# Mutating a nanobody against a plasmid stabilization system protein

The target was a plasmid stabilization system protein: MKVFLSELAETKLLKLCEYLSENWNLKTRDKFITKLTEKIKQISIEPNSCQKSSEFDNLYKCVVTKQTSFFYRIKEEKKEIEIITIFDTRQHPEKLKKDID

The starting nanobody, numbered sequentially along its chain, was: QLQLQESGPGLVKPSETLSLTCTVSGGSISSDLFYWSWIRQPPGKGLEWIGHISYSGSANYNPSLENRVTISVDTSKNQFSLKLSSVTAADTAVYYCARGFALLAGVGGYRYRGQGTLVTVSS

Folding the sequences together gives this model.
Amino acid sequence: MKVFLSELAETKLLKLCEYLSENWNLKTRDKFITKLTEKIKQISIEPNSCQKSSEFDNLYKCVVTKQTSFFYRIKEEKKEIEIITIFDTRQHPEKLKKDID
Amino acid sequence: QLQLQESGPGLVKPSETLSLTCTVSGGSISSDLFYWSWIRQPPGKGLEWIGHISYSGSANYNPSLENRVTISVDTSKNQFSLKLSSVTAADTAVYYCARGFALLAGVGGYRYRGQGTLVTVSS
Repeated sequence: MKVFLSELAETKLLKLCEYLSENWNLKTRDKFITKLTEKIKQISIEPNSCQKSSEFDNLYKCVVTKQTSFFYRIKEEKKEIEIITIFDTRQHPEKLKKDID
Repeated sequence: QLQLQESGPGLVKPSETLSLTCTVSGGSISSDLFYWSWIRQPPGKGLEWIGHISYSGSANYNPSLENRVTISVDTSKNQFSLKLSSVTAADTAVYYCARGFALLAGVGGYRYRGQGTLVTVSS
């Protein structure tokens, strides 16, 4: 399946990459990108392989690192996956609801 | 707001070189997180990937076109370009420039692309 980033997910990805490179180093950013790439490849082949949300319809949560997950929906009629947001797993769920809705 | 816009001649004679430029606004072309891509859609057919380039000049091409295609980047103008040599009628298509994330290579689609420009190869 083809994978797309939403505008919100793109913005969050770019800000996270900037944060990692500026506040840590380029190797830390690159390790995060490698893990994210592996998970995106996984869901492109096995779209249902991450945890399905009990709170939101047709939403999956994929853990990338201890501190970062992404959330996606499957658009089955188009055979597409959209990554809705990238999120710190320790943030309050109401912040996630704003990203989803 | 990232925007991409194709420019160039809409009519090219057979055996000549098709030349297009993509101007990027609302964002910088200078990032190792992105590839800058050319894709095309011949009449009545699906999208065909032509190739992409990094801002540092590293390019990859569709093997079916690689002997005729050159993609280049000009970071000072925030632009990248396509040259396709020795064109025939089979090269008539709508041409799009697009931004792709490097991490989506091989699995990703193109959310950010231009409106497209029709290039007709005709005598």

All structures and binding effects were computed, not measured, and may be mistaken.

## CDR3 and the target's helices

Once p.Leu103Tyr was in place, the binder was predicted to hold the target far more loosely. In the binder's CDR3 loop, Leu103 had rested against target Leu13. The tyrosine candidate could not be placed reliably on the target, so no contacts were available to explain the loss, although burying a polar hydroxyl may have been costly. The starting design remained the incumbent, the best design so far.

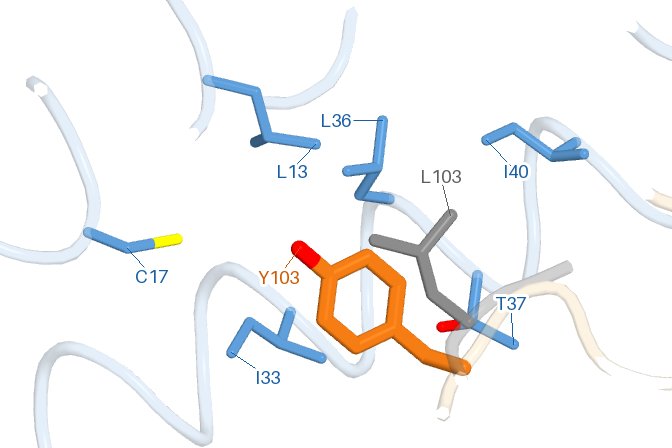
The p.Leu103Tyr site, with the old side chain in gray, the new one in orange, and target residues including Leu13, Ile33 and Leu36 in blue. In every panel, a dashed line is a polar contact in that particular model; only those that persist from model to model count as bonds in the text.

With p.Arg99His + p.Phe101Leu on the binder, predicted binding was flat against the incumbent. Binder Arg99 had formed a salt bridge with target Glu10, which His99 replaced with a hydrogen bond and packing. Binder Leu101 kept phenylalanine's contacts with target Leu5 and Leu13, but not Glu10 or Leu14. Elsewhere, binder Gly109 lost its backbone hydrogen bond to target Val3, and binder Asp32 came near the like-charged target Asp30. The remaining contacts apparently sufficed, but neither mutation was kept.

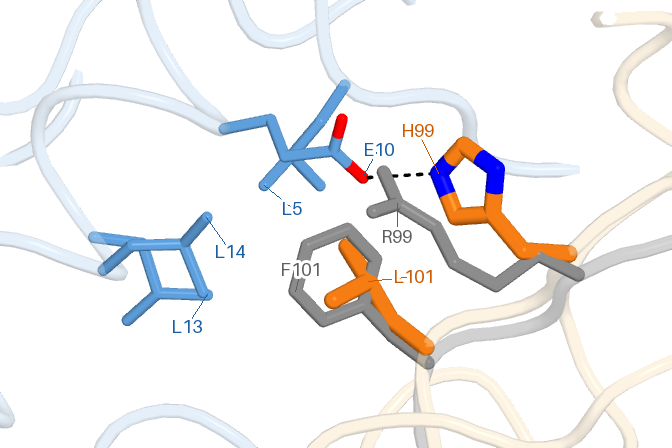
The p.Arg99His + p.Phe101Leu pair beside target Leu5, Glu10, Leu13 and Leu14.

The thing to know about p.Leu103Phe is that it strengthened the modelled interaction. Binder Phe103 retained leucine's contact with target Leu13 and also reached Ile33 and Leu36, although binder Leu104 lost touch with target Val3 and Leu5. A larger nonpolar side chain probably filled this hydrophobic patch better. Since tyrosine differs only by its hydroxyl, the comparison pointed to that group as the earlier problem. This candidate became the incumbent.

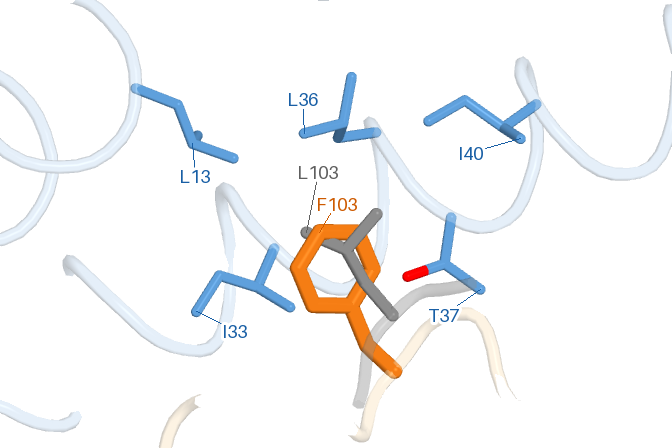
The p.Leu103Phe site among target Leu13, Ile33, Leu36, Thr37 and Ile40.

## The target's N-terminal strand and nearby Glu10

The p.Tyr110Phe + p.Arg111Asn candidate was expected to bind about as well as the incumbent. Binder residue 110 only grazed target Phe4, with or without its hydroxyl. Binder Asn111 kept arginine's hydrogen bond to the backbone of target Leu5 but gave up the salt bridge to target Glu82, suggesting that this charge pair contributed little. The incumbent stayed.

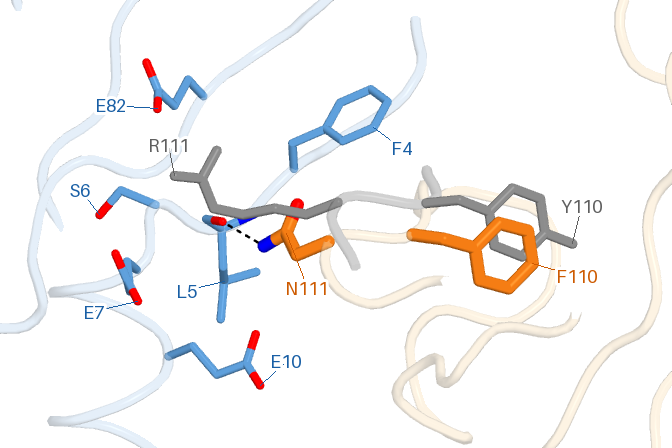
The p.Tyr110Phe + p.Arg111Asn pair with target residues including Phe4, Leu5 and Glu82.

Against the target, p.Val107Leu made for an essentially unchanged binder in the prediction. The side chain traded contact with target Ser44 for contact with Lys41, while the backbone hydrogen bond to target Val3 persisted. Such main-chain bonds can often survive a conservative swap of side chains. The mutation was not carried forward.

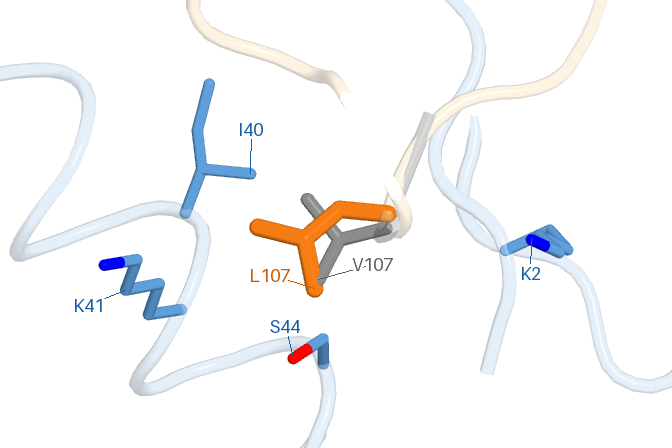
The p.Val107Leu site near target Lys2, Ile40, Lys41 and Ser44.

Once p.Arg99Asp + p.Tyr112Trp was introduced, the modelled binder held the target more loosely. Binder Asp99 lost arginine's salt bridge to target Glu10, and Trp112 found no lasting contact where tyrosine had brushed target Glu7 and Glu10. The backbone bond between binder Gly109 and target Val3 also disappeared. Reversing the charge near a glutamate was a plausible cause, though the mutations were not tested separately. Both were discarded.

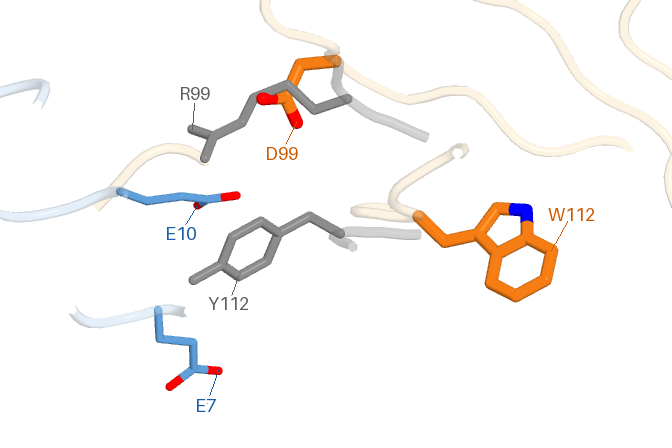
The p.Arg99Asp + p.Tyr112Trp pair with target Glu7 and Glu10.

Placing p.Arg111Gln + p.Tyr112Gln on the binder sent predicted binding up relative to the incumbent. Binder Gln111 lacked the salt bridge to target Glu82 but kept the bond to the Leu5 backbone, packed against target Leu5 and Glu10, and hydrogen-bonded to Glu10. Binder Gln112 also bonded to Glu10, which tyrosine had only skimmed. Glutamine amides can donate hydrogen bonds to a carboxylate, which probably suited this site. The pair shared the credit and entered the incumbent together.

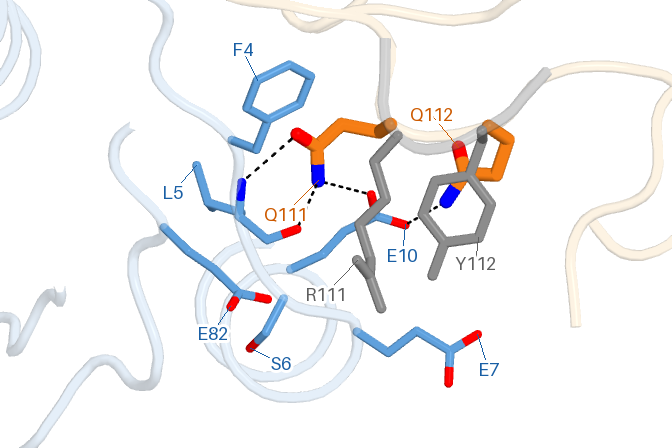
The p.Arg111Gln + p.Tyr112Gln pair with target residues including Leu5, Glu10 and Glu82.

The main point about p.Val107Asn + p.Gln111Lys is that it greatly weakened the computed interaction. Binder Asn107 preserved the backbone bond to target Val3 and the contact with Ser44, but no longer met Lys41. Binder Lys111 lay against target Phe4, abandoning glutamine's bonds and packing at Leu5 and Glu10. Those losses may have outweighed a new contact between binder Phe103 and target Ile40, and either mutation could have contributed. The incumbent was retained.

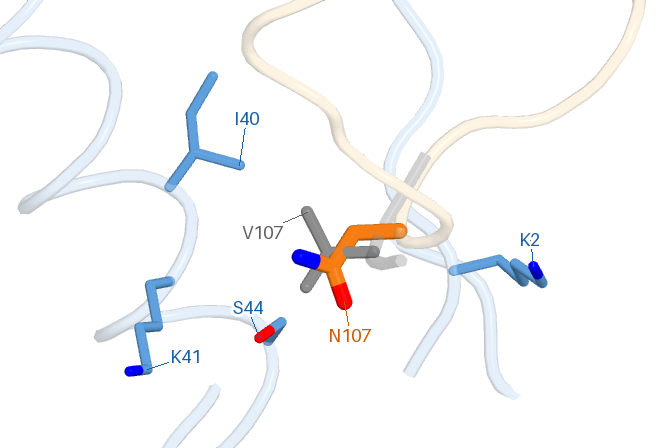
The p.Val107Asn site with target Lys2, Ile40, Lys41 and Ser44.

## CDR1 and the flanks of CDR3

The p.Asp32Ser + p.Gln111Tyr candidate was predicted to bind far worse. In CDR1, binder Ser32 replaced a salt bridge to target Arg29 with hydrogen bonds to Arg29 and Asp30. Binder Tyr111 made no stable contact, forfeiting glutamine's hold on target Leu5 and Glu10. The bonds from binder Gly109 to target Val3 and from binder Gln112 to target Glu10 went too. Extra packing by binder Leu33 and Phe103 apparently could not offset the disrupted polar contacts, and the candidate was dropped.

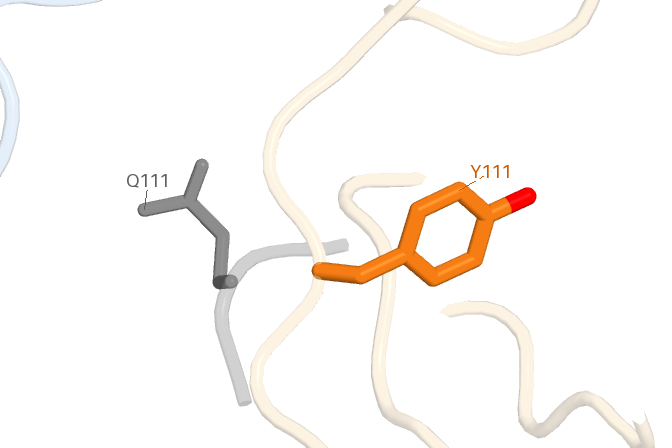
The p.Gln111Tyr site, with the old binder laid onto the new pose and no target residue close enough to draw.

Against the target, p.Gly100Ser + p.Ala105Glu made for a better predicted binder. Neither CDR3 position touched the target consistently before or after, so the contacts did not explain the gain. Replacing glycine can restrict a loop's flexibility, and glutamate changes its charge, but either explanation would be conjecture. Both mutations joined the incumbent.

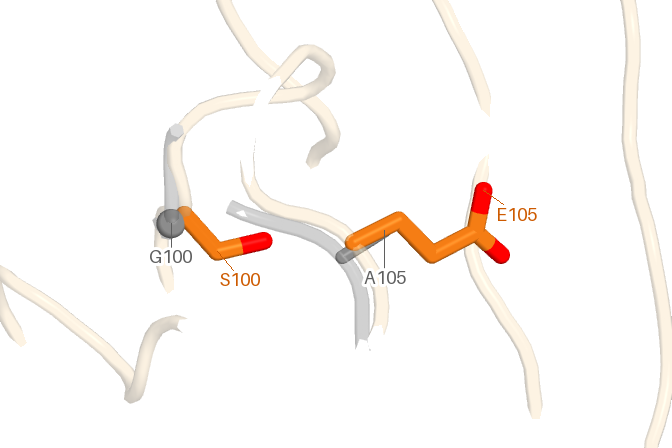
The p.Gly100Ser + p.Ala105Glu pair, with no target residue near enough to be shown.

Once it carried p.Arg99Leu + p.Gly108Glu, the binder was expected to grip the target far more loosely. Nonpolar Leu99 could not replace the binder's salt bridge to target Glu10. Where glycine had made only glancing contact, binder Glu108 gained a salt bridge to target Lys2, packing against Lys2 and Phe4, and backbone bonds to Val3 and Leu5. However, the pose shifted: binder Val107 lost its bond to target Val3, and binder Phe103 left target Leu36. The new contacts seemed to come at the expense of established ones, and the incumbent stood.

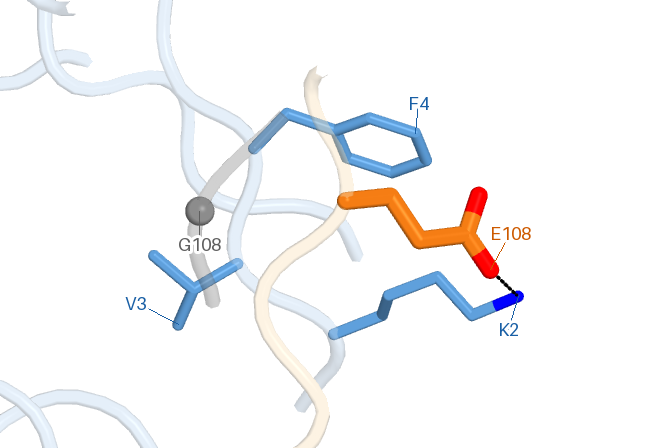
The p.Gly108Glu site beside target Lys2, Val3 and Phe4, with the old binder superimposed on the new pose.

## The hydrophobic face around target Leu13

With p.Phe103Leu + p.Gln112Tyr on the binder, computed binding fell far below the incumbent's. Both mutations restored starting residues. Binder Leu103 only skimmed the patch where phenylalanine had pressed against target Ile33 and Leu36. Binder Tyr112 still bonded to target Glu10, but its neighbor Gln111 lost its own bond there and its packing against target Leu5. The result agreed with the earlier benefit of Phe103, although position 112 may also have mattered. Neither reversion was kept.

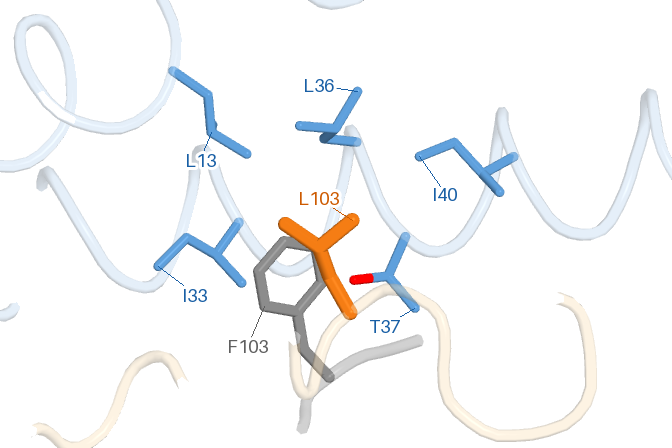
The p.Phe103Leu site among target Leu13, Ile33, Leu36, Thr37 and Ile40.

What mattered about p.Phe101Val was that it sharply weakened the predicted interaction. Binder Phe101 had spanned target Leu5, Glu10 and Leu13, whereas valine scarcely reached Leu5. Leucine had been tolerated here alongside His99 and had still packed against target Leu5 and Leu13, so the likely requirement was hydrophobic reach more than an aromatic ring. The incumbent kept Phe101.

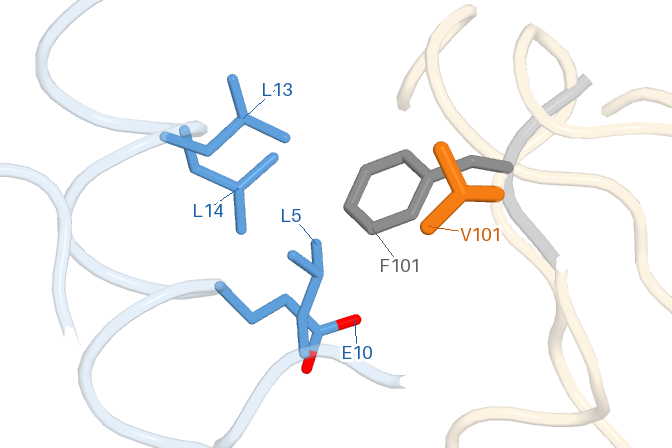
The p.Phe101Val site facing target Leu5, Glu10, Leu13 and Leu14.

The p.Phe101Trp + p.Gly108Met candidate bound worse, according to the prediction. Binder Trp101 kept phenylalanine's partners, added target Leu14 and hydrogen-bonded to Glu10. Binder Met108 settled against target Val3 and Leu5, where glycine had contributed little. Meanwhile, binder Gln111 lost its bond to target Glu10, and binder Val107 exchanged packing at target Ser44 for Val3. The added bulk may have disturbed neighboring residues, but the contacts gave no clear explanation. The pair was set aside.

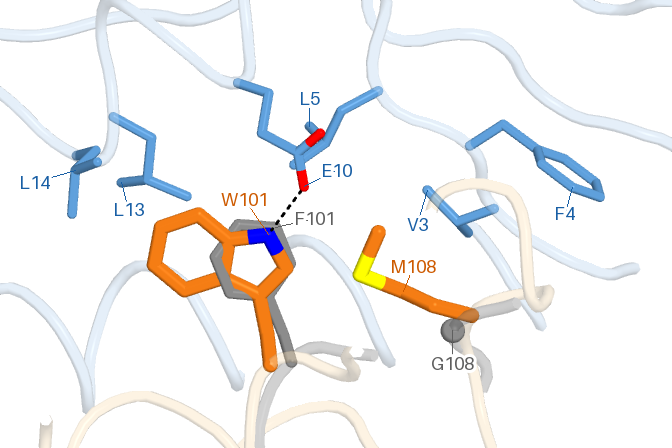
The p.Phe101Trp + p.Gly108Met pair with target residues including Val3, Leu5, Glu10 and Leu14.

Against the target, p.Leu33Ile + p.Arg99Tyr made for a poorer binder in the model. The binder's residue 33, in CDR1, switched from target Cys17 to Leu14. Binder Tyr99 replaced the salt bridge to target Glu10 with a hydrogen bond and packing, while binder Gln112 lost its bond to that glutamate. His99 had made a similar trade without a net penalty, so the missing salt bridge alone seemed an incomplete explanation. The incumbent was unchanged.

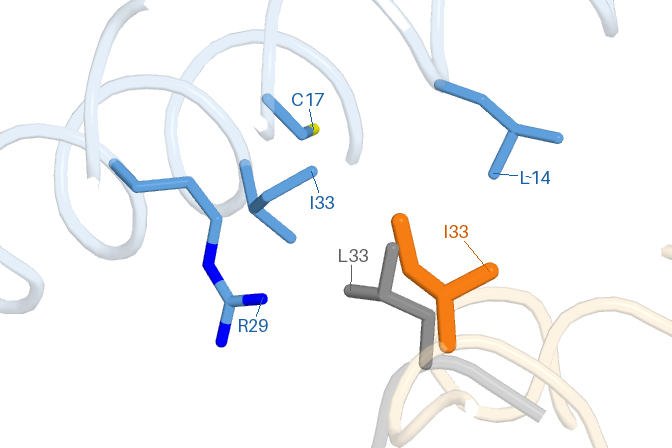
The binder's p.Leu33Ile site near target Leu14, Cys17, Arg29 and Ile33.

Once p.Phe101Arg + p.Gln111Tyr was installed, predicted binding loosened. Binder Arg101 formed a salt bridge with target Glu10 but gave up Leu5 and Leu13, and binder Tyr111 kept none of glutamine's contacts. In a shifted pose, binder Arg99 lost its own bridge to Glu10, binder Val107 lost its bond to target Val3, and binder Phe103 moved from target Leu36 toward Leu14 and Cys17. The new charge pair seemed merely to displace the old one while sacrificing hydrophobic packing. The candidate was not retained.

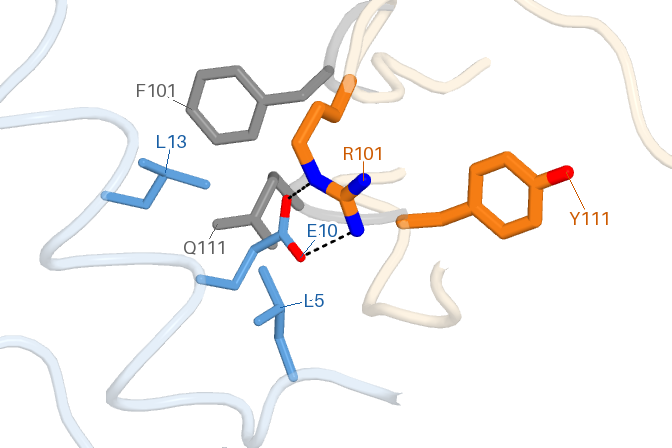
The p.Phe101Arg + p.Gln111Tyr pair with target Leu5, Glu10 and Leu13, the old binder overlaid on the new pose.

## The whole interface

The best design carried p.Gly100Ser + p.Leu103Phe + p.Ala105Glu + p.Arg111Gln + p.Tyr112Gln. Its interface was modelled with confidence, and it was predicted to bind far better than the starting nanobody.

Its sequence was: QLQLQESGPGLVKPSETLSLTCTVSGGSISSDLFYWSWIRQPPGKGLEWIGHISYSGSANYNPSLENRVTISVDTSKNQFSLKLSSVTAADTAVYYCARSFAFLEGVGGYQQRGQGTLVTVSS

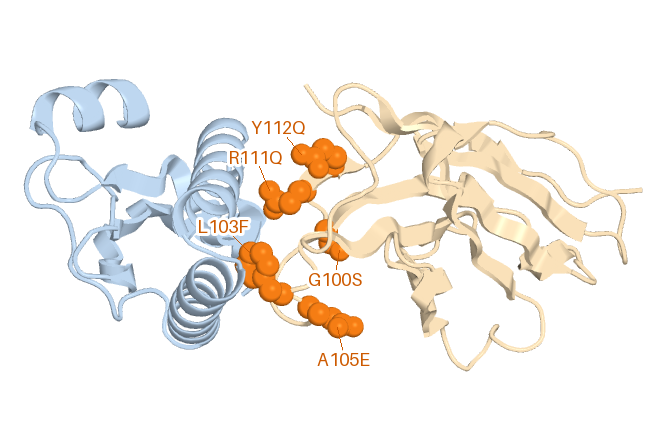
The whole final complex, with the target in pale blue, the binder in pale orange and side chains that differ from the start as orange spheres.

The predictions favored a hydrophobic center in the binder's CDR3: Phe101 against target Leu5 and Leu13, Phe103 against target Ile33 and Leu36, and Leu104 against target Ile40. Position 101 appeared to need nonpolar reach, and position 103 a ring without a hydroxyl.

Around that center, they favored hydrogen-bond donors facing target Glu10, supplied by binder Arg99, Gln111 and Gln112, with Gln111 also bonding to the target's Leu5 backbone. The best design retained backbone bonds from binder Val107 and Gly109 to target Val3. In CDR1, acidic Asp32 paired with target Arg29, while nonpolar Leu33 and Phe34 covered target Cys17 and Leu14. Binder Ser100 and Glu105 were favored as a pair, for reasons that remained unclear.

The clearest things to avoid in the binder, by these predictions, were valine at 101 and tyrosine at 103. Less directly, paired mutations argued against aspartate, leucine or tyrosine at 99, arginine or tryptophan at 101, lysine or tyrosine at 111, and long side chains at 108, even when the candidate gained new contacts.